The target was the RNA polymerase sigma-70 factor from Arachidicoccus.

Target sequence: MEQKFNYHAMEDEQLFALSRQDEAAFNEIYSRYYSLLFHIAYKTLKCRQVAEDIVQDIFISLYQRREKIAFSVSLKAYLNKAVRFKIFNEMRAENIRSKYCKNVFSNESCKIVFADLETKELSQKINQVFYNLPAKCRDVFTLSRNNGYSQKDISQMLSISLSTVEKHIGKALKIFRKELSEYSYMFSAS

Starting minibinder sequence: SPEARKAIVLLAVYHFFAMLERNKEEMRSYLERGEAVIEENGIPPDHPYVIAMRRMFKAFRESQ

Predicted structure:
């Protein structure tokens, strides 16, 4: 067992530079960040296998590109952005699949609201409106409302300005208000 | 019970917009309208949508 380097004590930047020639340095990066990234993915996706696959894909990509990657802020920031982007892509694929099968708002922030037959038509309308949103509006809306990401996080994840994030949220709200006001008129008529 | 179903759907709509709203005054408005629908229509307090609305309103008041 060679103990020439105390990898545990090294800064991320030192480790990453060393990892280009030293597999043990890369293994330390993996050990340092695996649980954090897994927790972030699992908290949102609630599926162990998918969360593990995402984290594995991130480290495979990091390893393959370790000679080319330059971090604008830090390795930790890079990995946080990477996992959130892969979570988003996984959710987007599931949302497309579920457009015809399940309620859009089945997460904890919306639980129970659309669980019964009394609101089935409303739930179907909301799903229809959601999947017919302009793609950029739908992406921002999903991250903001279904997953609770801050506007700053969304701005970083999608590489768009904070004002653009707010514009998309506002546009999505306007569309929902327009499409659902029809239900309000129908339900309040006597 | 068409009238009861209309009231429950309206409550769900107000709950949905309260959840979406970014402005605290607009959120409060939707929460208050939802509570009014509950009271005016006598929706049972154990109805899942009443529980969800009142949980959200409680969290809103505690965040003030």
């Amino acid at each position: 067992m060679e103990q020439k380097f105390n990898y545990h004590a090294m800064e991320d930047e030192q480790l990453f530079a060393l990892s280009r020639q030293d597999e043990a340095a890369f293994n330390e990066i993996y050990s340092r960040y695996y649980s954090l990234l897994f927790h972030i993915a699992y908290k949102t996706l609630k599926c162990r296998q998918v969360a593990e696959d995402i984290v594995q894909d991130i480290f495979i990509s990091l390893y393959q590109r370790r000679e080319k990657i330059a971090f604008s802020v830090s390795l930790k920031a890079y990995l946080n952005k990477a996992v959130r982007f892969k979570i988003f892509n996984e959710m987007r694929a599931e949302n497309i699949r579920s457009k015809y099968c399940k309620n859009v708002f089945s997460n904890e922030s919306c639980k129970i609201v659309f669980a019964d037959l009394e609101t089935k038509e409303l739930s179907q309308k909301i799903n229809q409106v959601f999947y017919n949103l302009p793609a950029k509006c739908r992406d921002v809306f999903t991250l903001s409302r279904n997953n609770g990401y801050s506007q700053k996080d969304i701005s970083q994840m999608l590489s768009i300005s904070l004002s653009t994030v707010e514009k998309h949220i506002g546009k999505a709200l306007k569309i929902f208000r327009k499409e659902l006001s029809e239900y309000s008129y129908m339900f309040s008529a006597s | 019970s068409p009238e009861a179903r209309k009231a429950i759907v309206l409550l769900a709509v107000y709950h949905f917009f309260a959840m979406l709203e970014r402005n605290k005054e607009e959120m409060r408005s939707y929460l208050e309208r939802g509570e009014a629908v509950i009271e005016e229509n006598g929706i049972p307090p154990d109805h899942p949508y009443v529980i969800a609305m009142r949980r959200m309103f409680k969290a809103f008041r505690e965040s003030q």

All structures and changes in binding described here were predicted by computation, not measured.

The first design changed Y to K at position 49, an edit predicted to be favorable for binding. In the binder's third helix, Y49 had rested against target I112 and T119 and hydrogen-bonded to D116 and T119. K49 stayed against T119, formed a salt bridge with D116 and hydrogen-bonded to the backbone of target V113, while binder M19 gained contact with target S109. A flexible, positive side chain probably suited the acidic D116 better than a neutral ring did. This design became the running best.

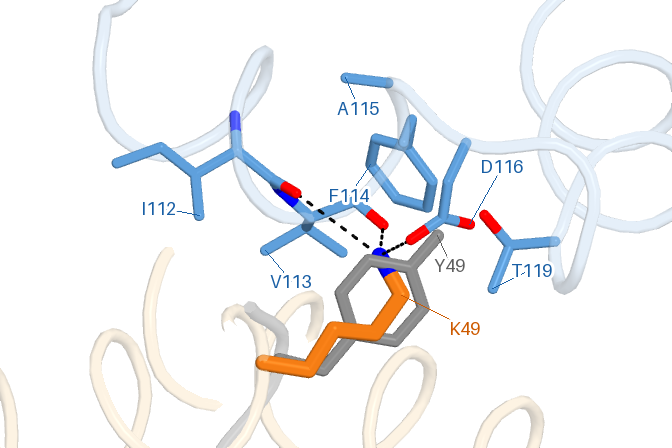
Y to K at position 49, with the old side chain in gray, the new one in orange and target residues, including I112, V113, D116 and T119, in blue. Dashes in these pictures mark polar contacts in a single prediction; the text goes by what most predictions agree on, which may be fewer bonds.

With Y to K at position 14, predicted affinity went sharply down. Y14, in the binder's first helix, had made no consistent contact with the target, and the edited binder could not be placed reliably, so the contacts did not explain the loss. Y14 was retained.

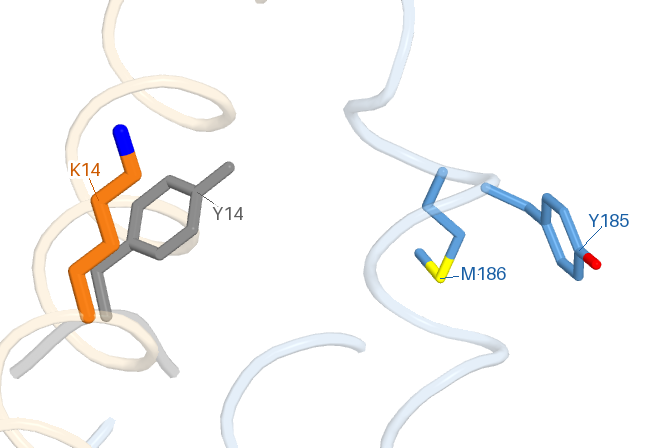
Y to K at position 14, shown with target Y185 and M186.

Introduced into the running best, Y to F at position 30 left predicted affinity essentially conserved. Y30, in the binder's second helix, had only grazed target R177, and F30 made no lasting contact. A hydrogen bond from binder H47 to target E118 also disappeared. Neither that bond nor the tyrosine hydroxyl appeared to contribute much, and the edit was not carried forward.

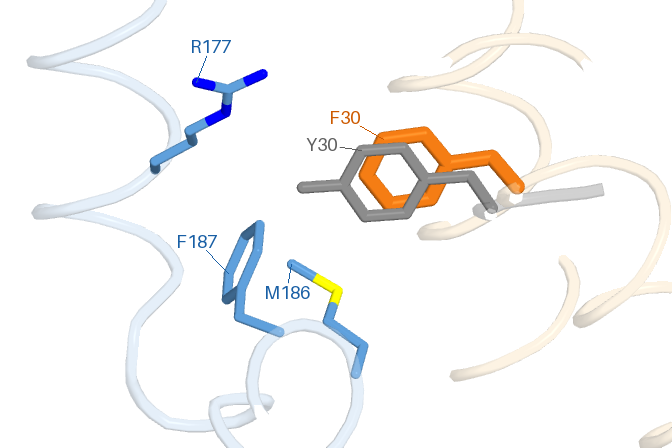
Y to F at position 30, shown with target R177, M186 and F187.

Carrying H to F at position 47, the binder was predicted to attach less firmly. This loop residue exchanged its hydrogen bond to target E118 for packing against D116. Binder H15 also lost contact with target V113, and binder M19 with target S109 and C110. A nonpolar ring may have been a poor partner for this acidic stretch and disturbed the packing nearby. The edit was dropped.

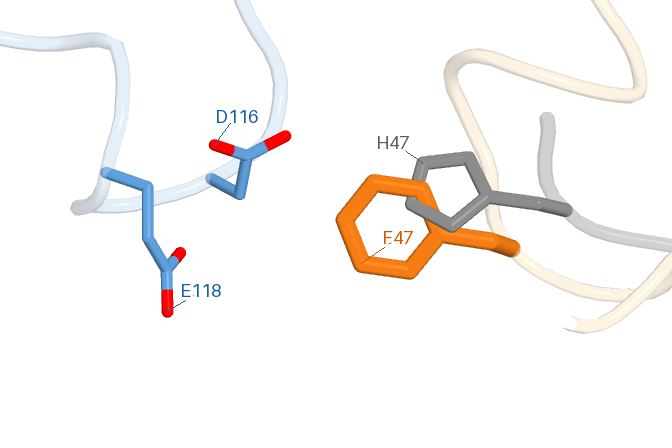
H to F at position 47, shown with target D116 and E118.

The outcome of F to L at position 17 was a gain in predicted binding. From the binder's first helix, L17 lay against target F176, R177 and L180, just as F17 had, while binder H47 lost its hydrogen bond to target E118. The smaller hydrophobic side chain may have fitted more comfortably, although the contacts alone did not account for the gain. The design, with L17 and K49, became the running best.

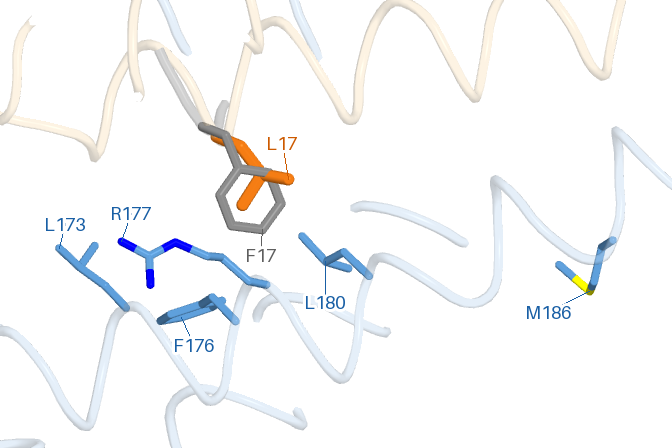
F to L at position 17, shown with target L173, F176, R177 and L180.

L to E at position 17 was computed to be strongly unfavorable. No reliable bound arrangement emerged to replace the one in which leucine met target F176, R177 and L180. Although R177 offered a possible charge partner, the cost of burying a carboxylate beside F176 and L180 probably dominated. L17 stayed in the binder.

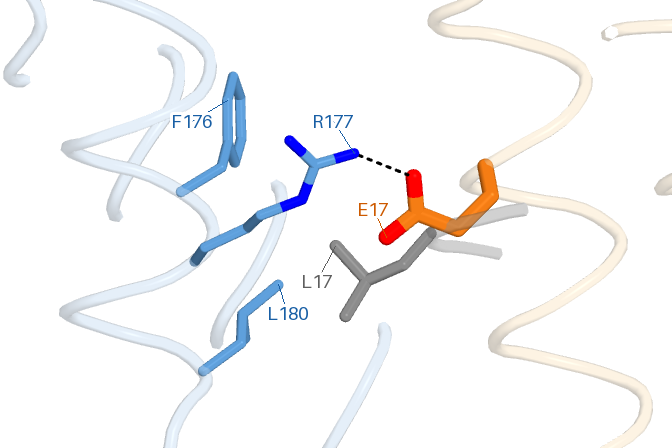
L to E at position 17, shown with target F176, R177 and L180.

With E to R at position 3, predicted affinity went up. E3, near the start of the binder's first helix, had had no stable partner on the target. R3 lay against target F187, hydrogen-bonded to the backbones of F187 and S190, and bonded further to S190. Binder A7 and N41 gained contact with F187 as binder V9 lost it, and binder Y14 formed a hydrogen bond to target S184. Arginine, long and rich in hydrogen-bond donors, seemed to secure the target's C-terminal end. R3 joined L17 and K49 in the running best.

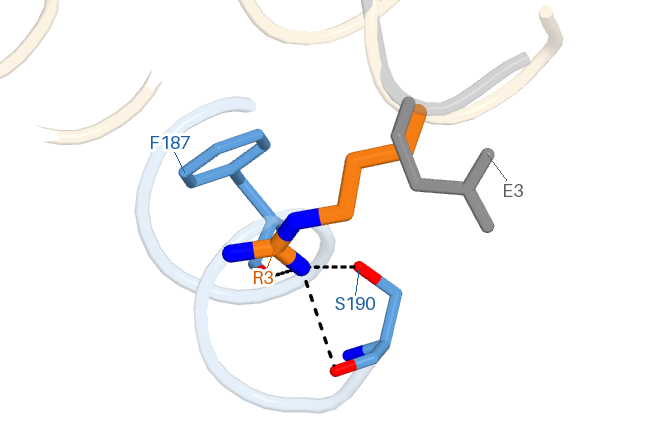
E to R at position 3, shown with target F187 and S190.

Introduced into the binder's first helix, I to V at position 8 gave about the same modelled affinity. I8 had only brushed target E118, whereas V8 settled against it, and binder H47 regained its hydrogen bond to that residue. In exchange, binder R5 lost contact with E118, and hydrogen bonds were lost between the binder's L20 backbone and target R145 and between binder K49 and the target's I112 backbone. These shifts may have cancelled out, and the edit was not kept.

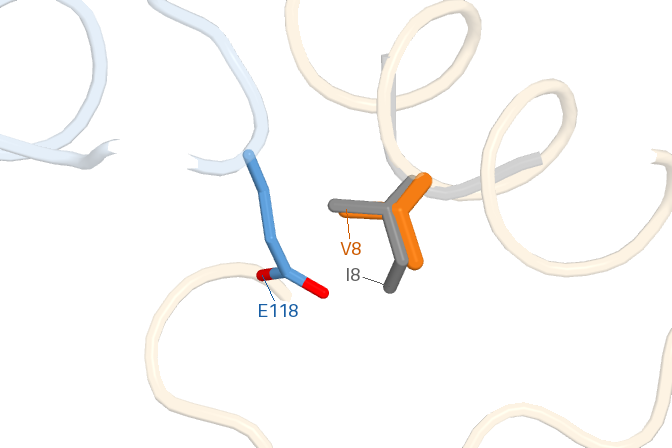
I to V at position 8, shown with target E118.

Carrying K to Y at position 49, a return to the starting residue, the binder was expected to hold the target less firmly. Tyrosine lay against target I112, D116 and T119 and hydrogen-bonded to T119 and the I112 backbone, but lacked lysine's salt bridge to D116 and its bond to the V113 backbone. Binder K6, V9 and F16 also lost contact with target F187, L122 and F114, respectively. As in the first design, charge pairing seemed more valuable here than ring packing. K49 was retained.

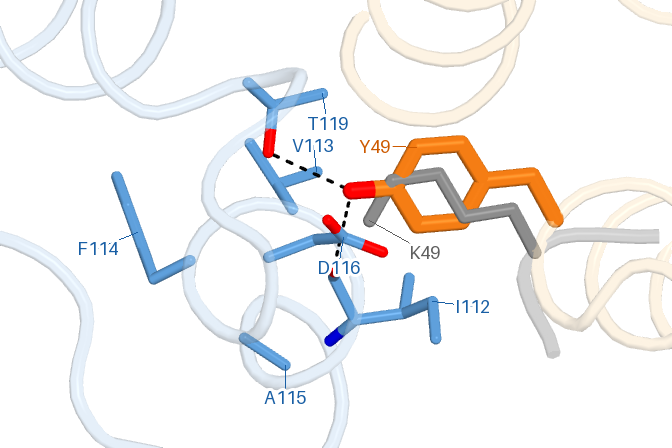
K to Y at position 49, shown with target I112, V113, D116 and T119.

The outcome of K to V at position 6 was a large loss of predicted binding. Both side chains touched target F187 from the binder's first helix. With valine, however, binder R3 lost its hydrogen bonds to the backbones of target F187 and S190, and a new contact between binder L20 and target R145 did not compensate. Short, beta-branched valine is less suited to helices and may have shifted the geometry that R3 needed. The running best was unchanged.

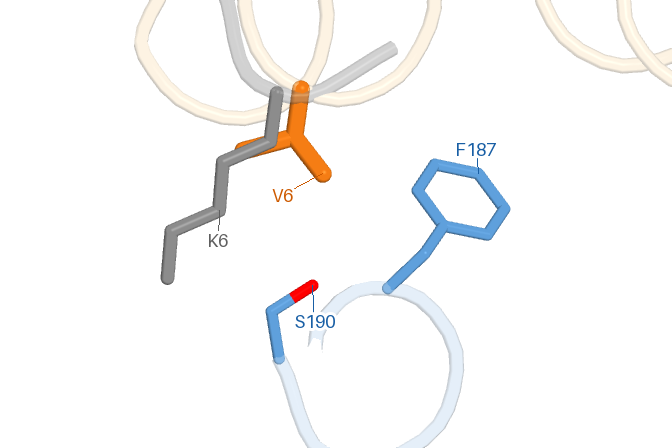
K to V at position 6, shown with target F187 and S190.

F to S at position 16 was predicted to be highly unfavorable. From the binder's first helix, F16 had reached into a hydrophobic cluster of target F105, F114, I126, F176 and L180. With serine, the binder had no well-defined position on the target, presumably because a small polar side chain could not fill that space. F16 was kept.

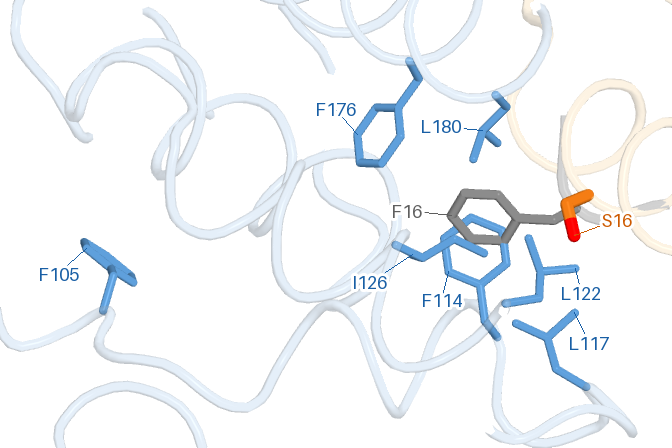
F to S at position 16, shown with target F105, F114, I126, F176 and L180.

With Y to E at position 14, computed affinity fell steeply. In the running best, Y14 hydrogen-bonded to target S184, whereas E14 found no consistent partner. Binder R3 also lost its bonds to the backbones of target F187 and S190, and binder V9 parted from target L122. Since lysine had also fared badly, before the S184 bond appeared, the position probably preferred an uncharged ring to either charge. The edit was discarded.

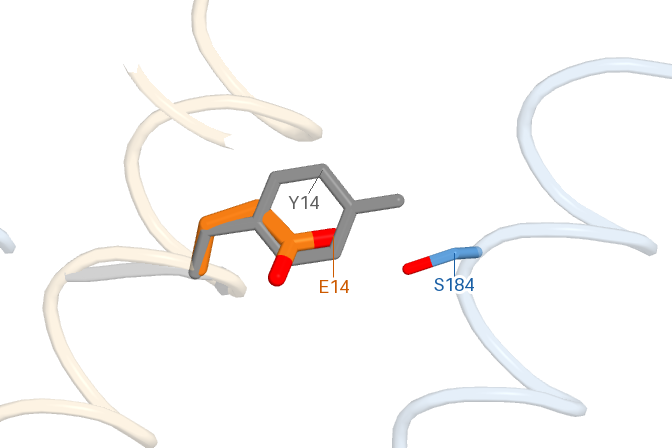
Y to E at position 14, shown with target S184.

Introduced into the loop after the binder's first helix, E to P at position 21 severely compromised predicted affinity. E21 had formed a salt bridge with target R177, and the proline design yielded no dependable model of the complex. Proline both removed the charge and restricted the backbone, and either effect could have been responsible. E21 remained.

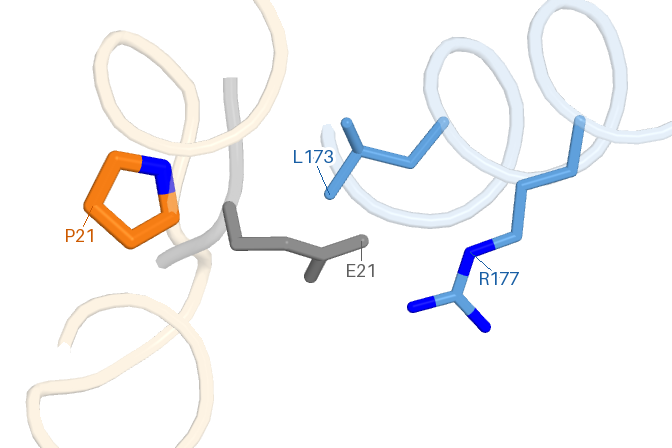
E to P at position 21, shown with target L173 and R177.

Carrying L to F at position 20, the binder was modelled as attaching less firmly. At the end of its first helix, L20 had nestled against target F141, L173 and F176, with its backbone hydrogen-bonded to R145. F20 instead touched target F105, F141 and R145 without that bond, and binder V13 replaced L17 against target L180. The ring was probably too bulky to sit where leucine had, and the edit was not adopted.

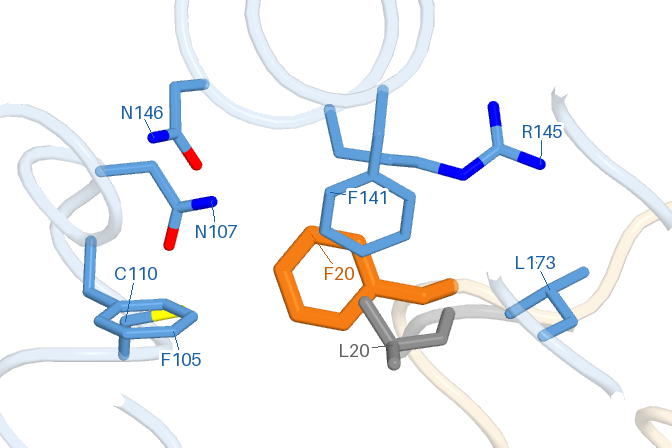
L to F at position 20, shown with target F105, F141, R145 and L173.

The outcome of L to F at position 10 was a large predicted loss of binding. L10, in the binder's first helix, had contacted target Y183, S184 and F187, and F10 traded F187 for Y185. Binder Y14 also engaged Y185 and binder A36 met F187, but binder R3 lost its packing against F187 and its bonds to the F187 and S190 backbones. The larger side chain appeared to rearrange the target's C-terminal end at the expense of R3. L10 was retained.

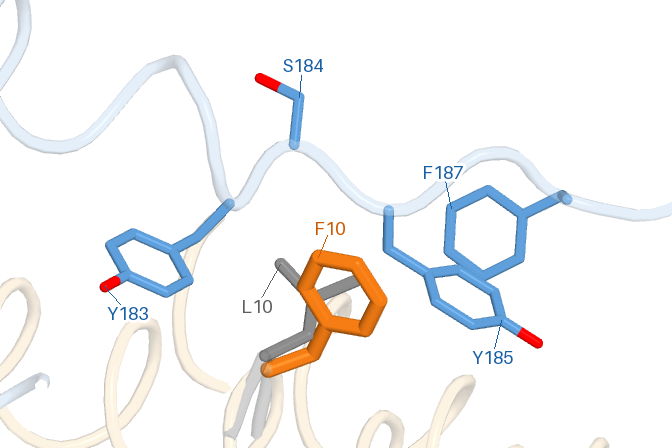
L to F at position 10, shown with target Y183, S184, Y185 and F187.

The best design overall combined E to R at position 3, F to L at position 17 and Y to K at position 49. It was predicted to bind far better than the starting design, and its interface was modelled with confidence.

Final sequence: SPRARKAIVLLAVYHFLAMLERNKEEMRSYLERGEAVIEENGIPPDHPKVIAMRRMFKAFRESQ

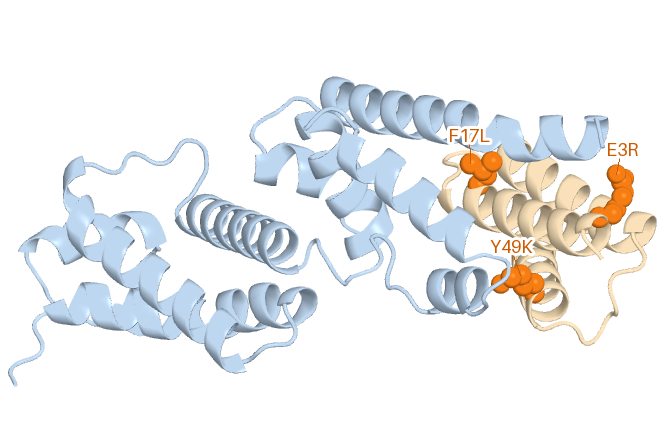
The whole final complex, with the target in pale blue, the binder in pale orange and the edited side chains R3, L17 and K49 as orange spheres.

Taken together, the predictions favored a binder whose first helix presented a closely fitted hydrophobic face. This meant an aromatic F16 in the target cluster around F105, F114 and F176, and leucine in preference to phenylalanine at binder positions 10, 17 and 20. Around that core, they favored R3 hydrogen-bonding to target F187 and S190, supported by K6 and Y14 in the binder, along with complementary charges, namely binder K49 against target D116 and binder E21 against target R177. Conservative edits at binder positions 8 and 30 made little difference. The predictions argued against a small polar residue at binder position 16, an acid at 17, either charge at 14, valine at 6, proline at 21 and phenylalanine at 47.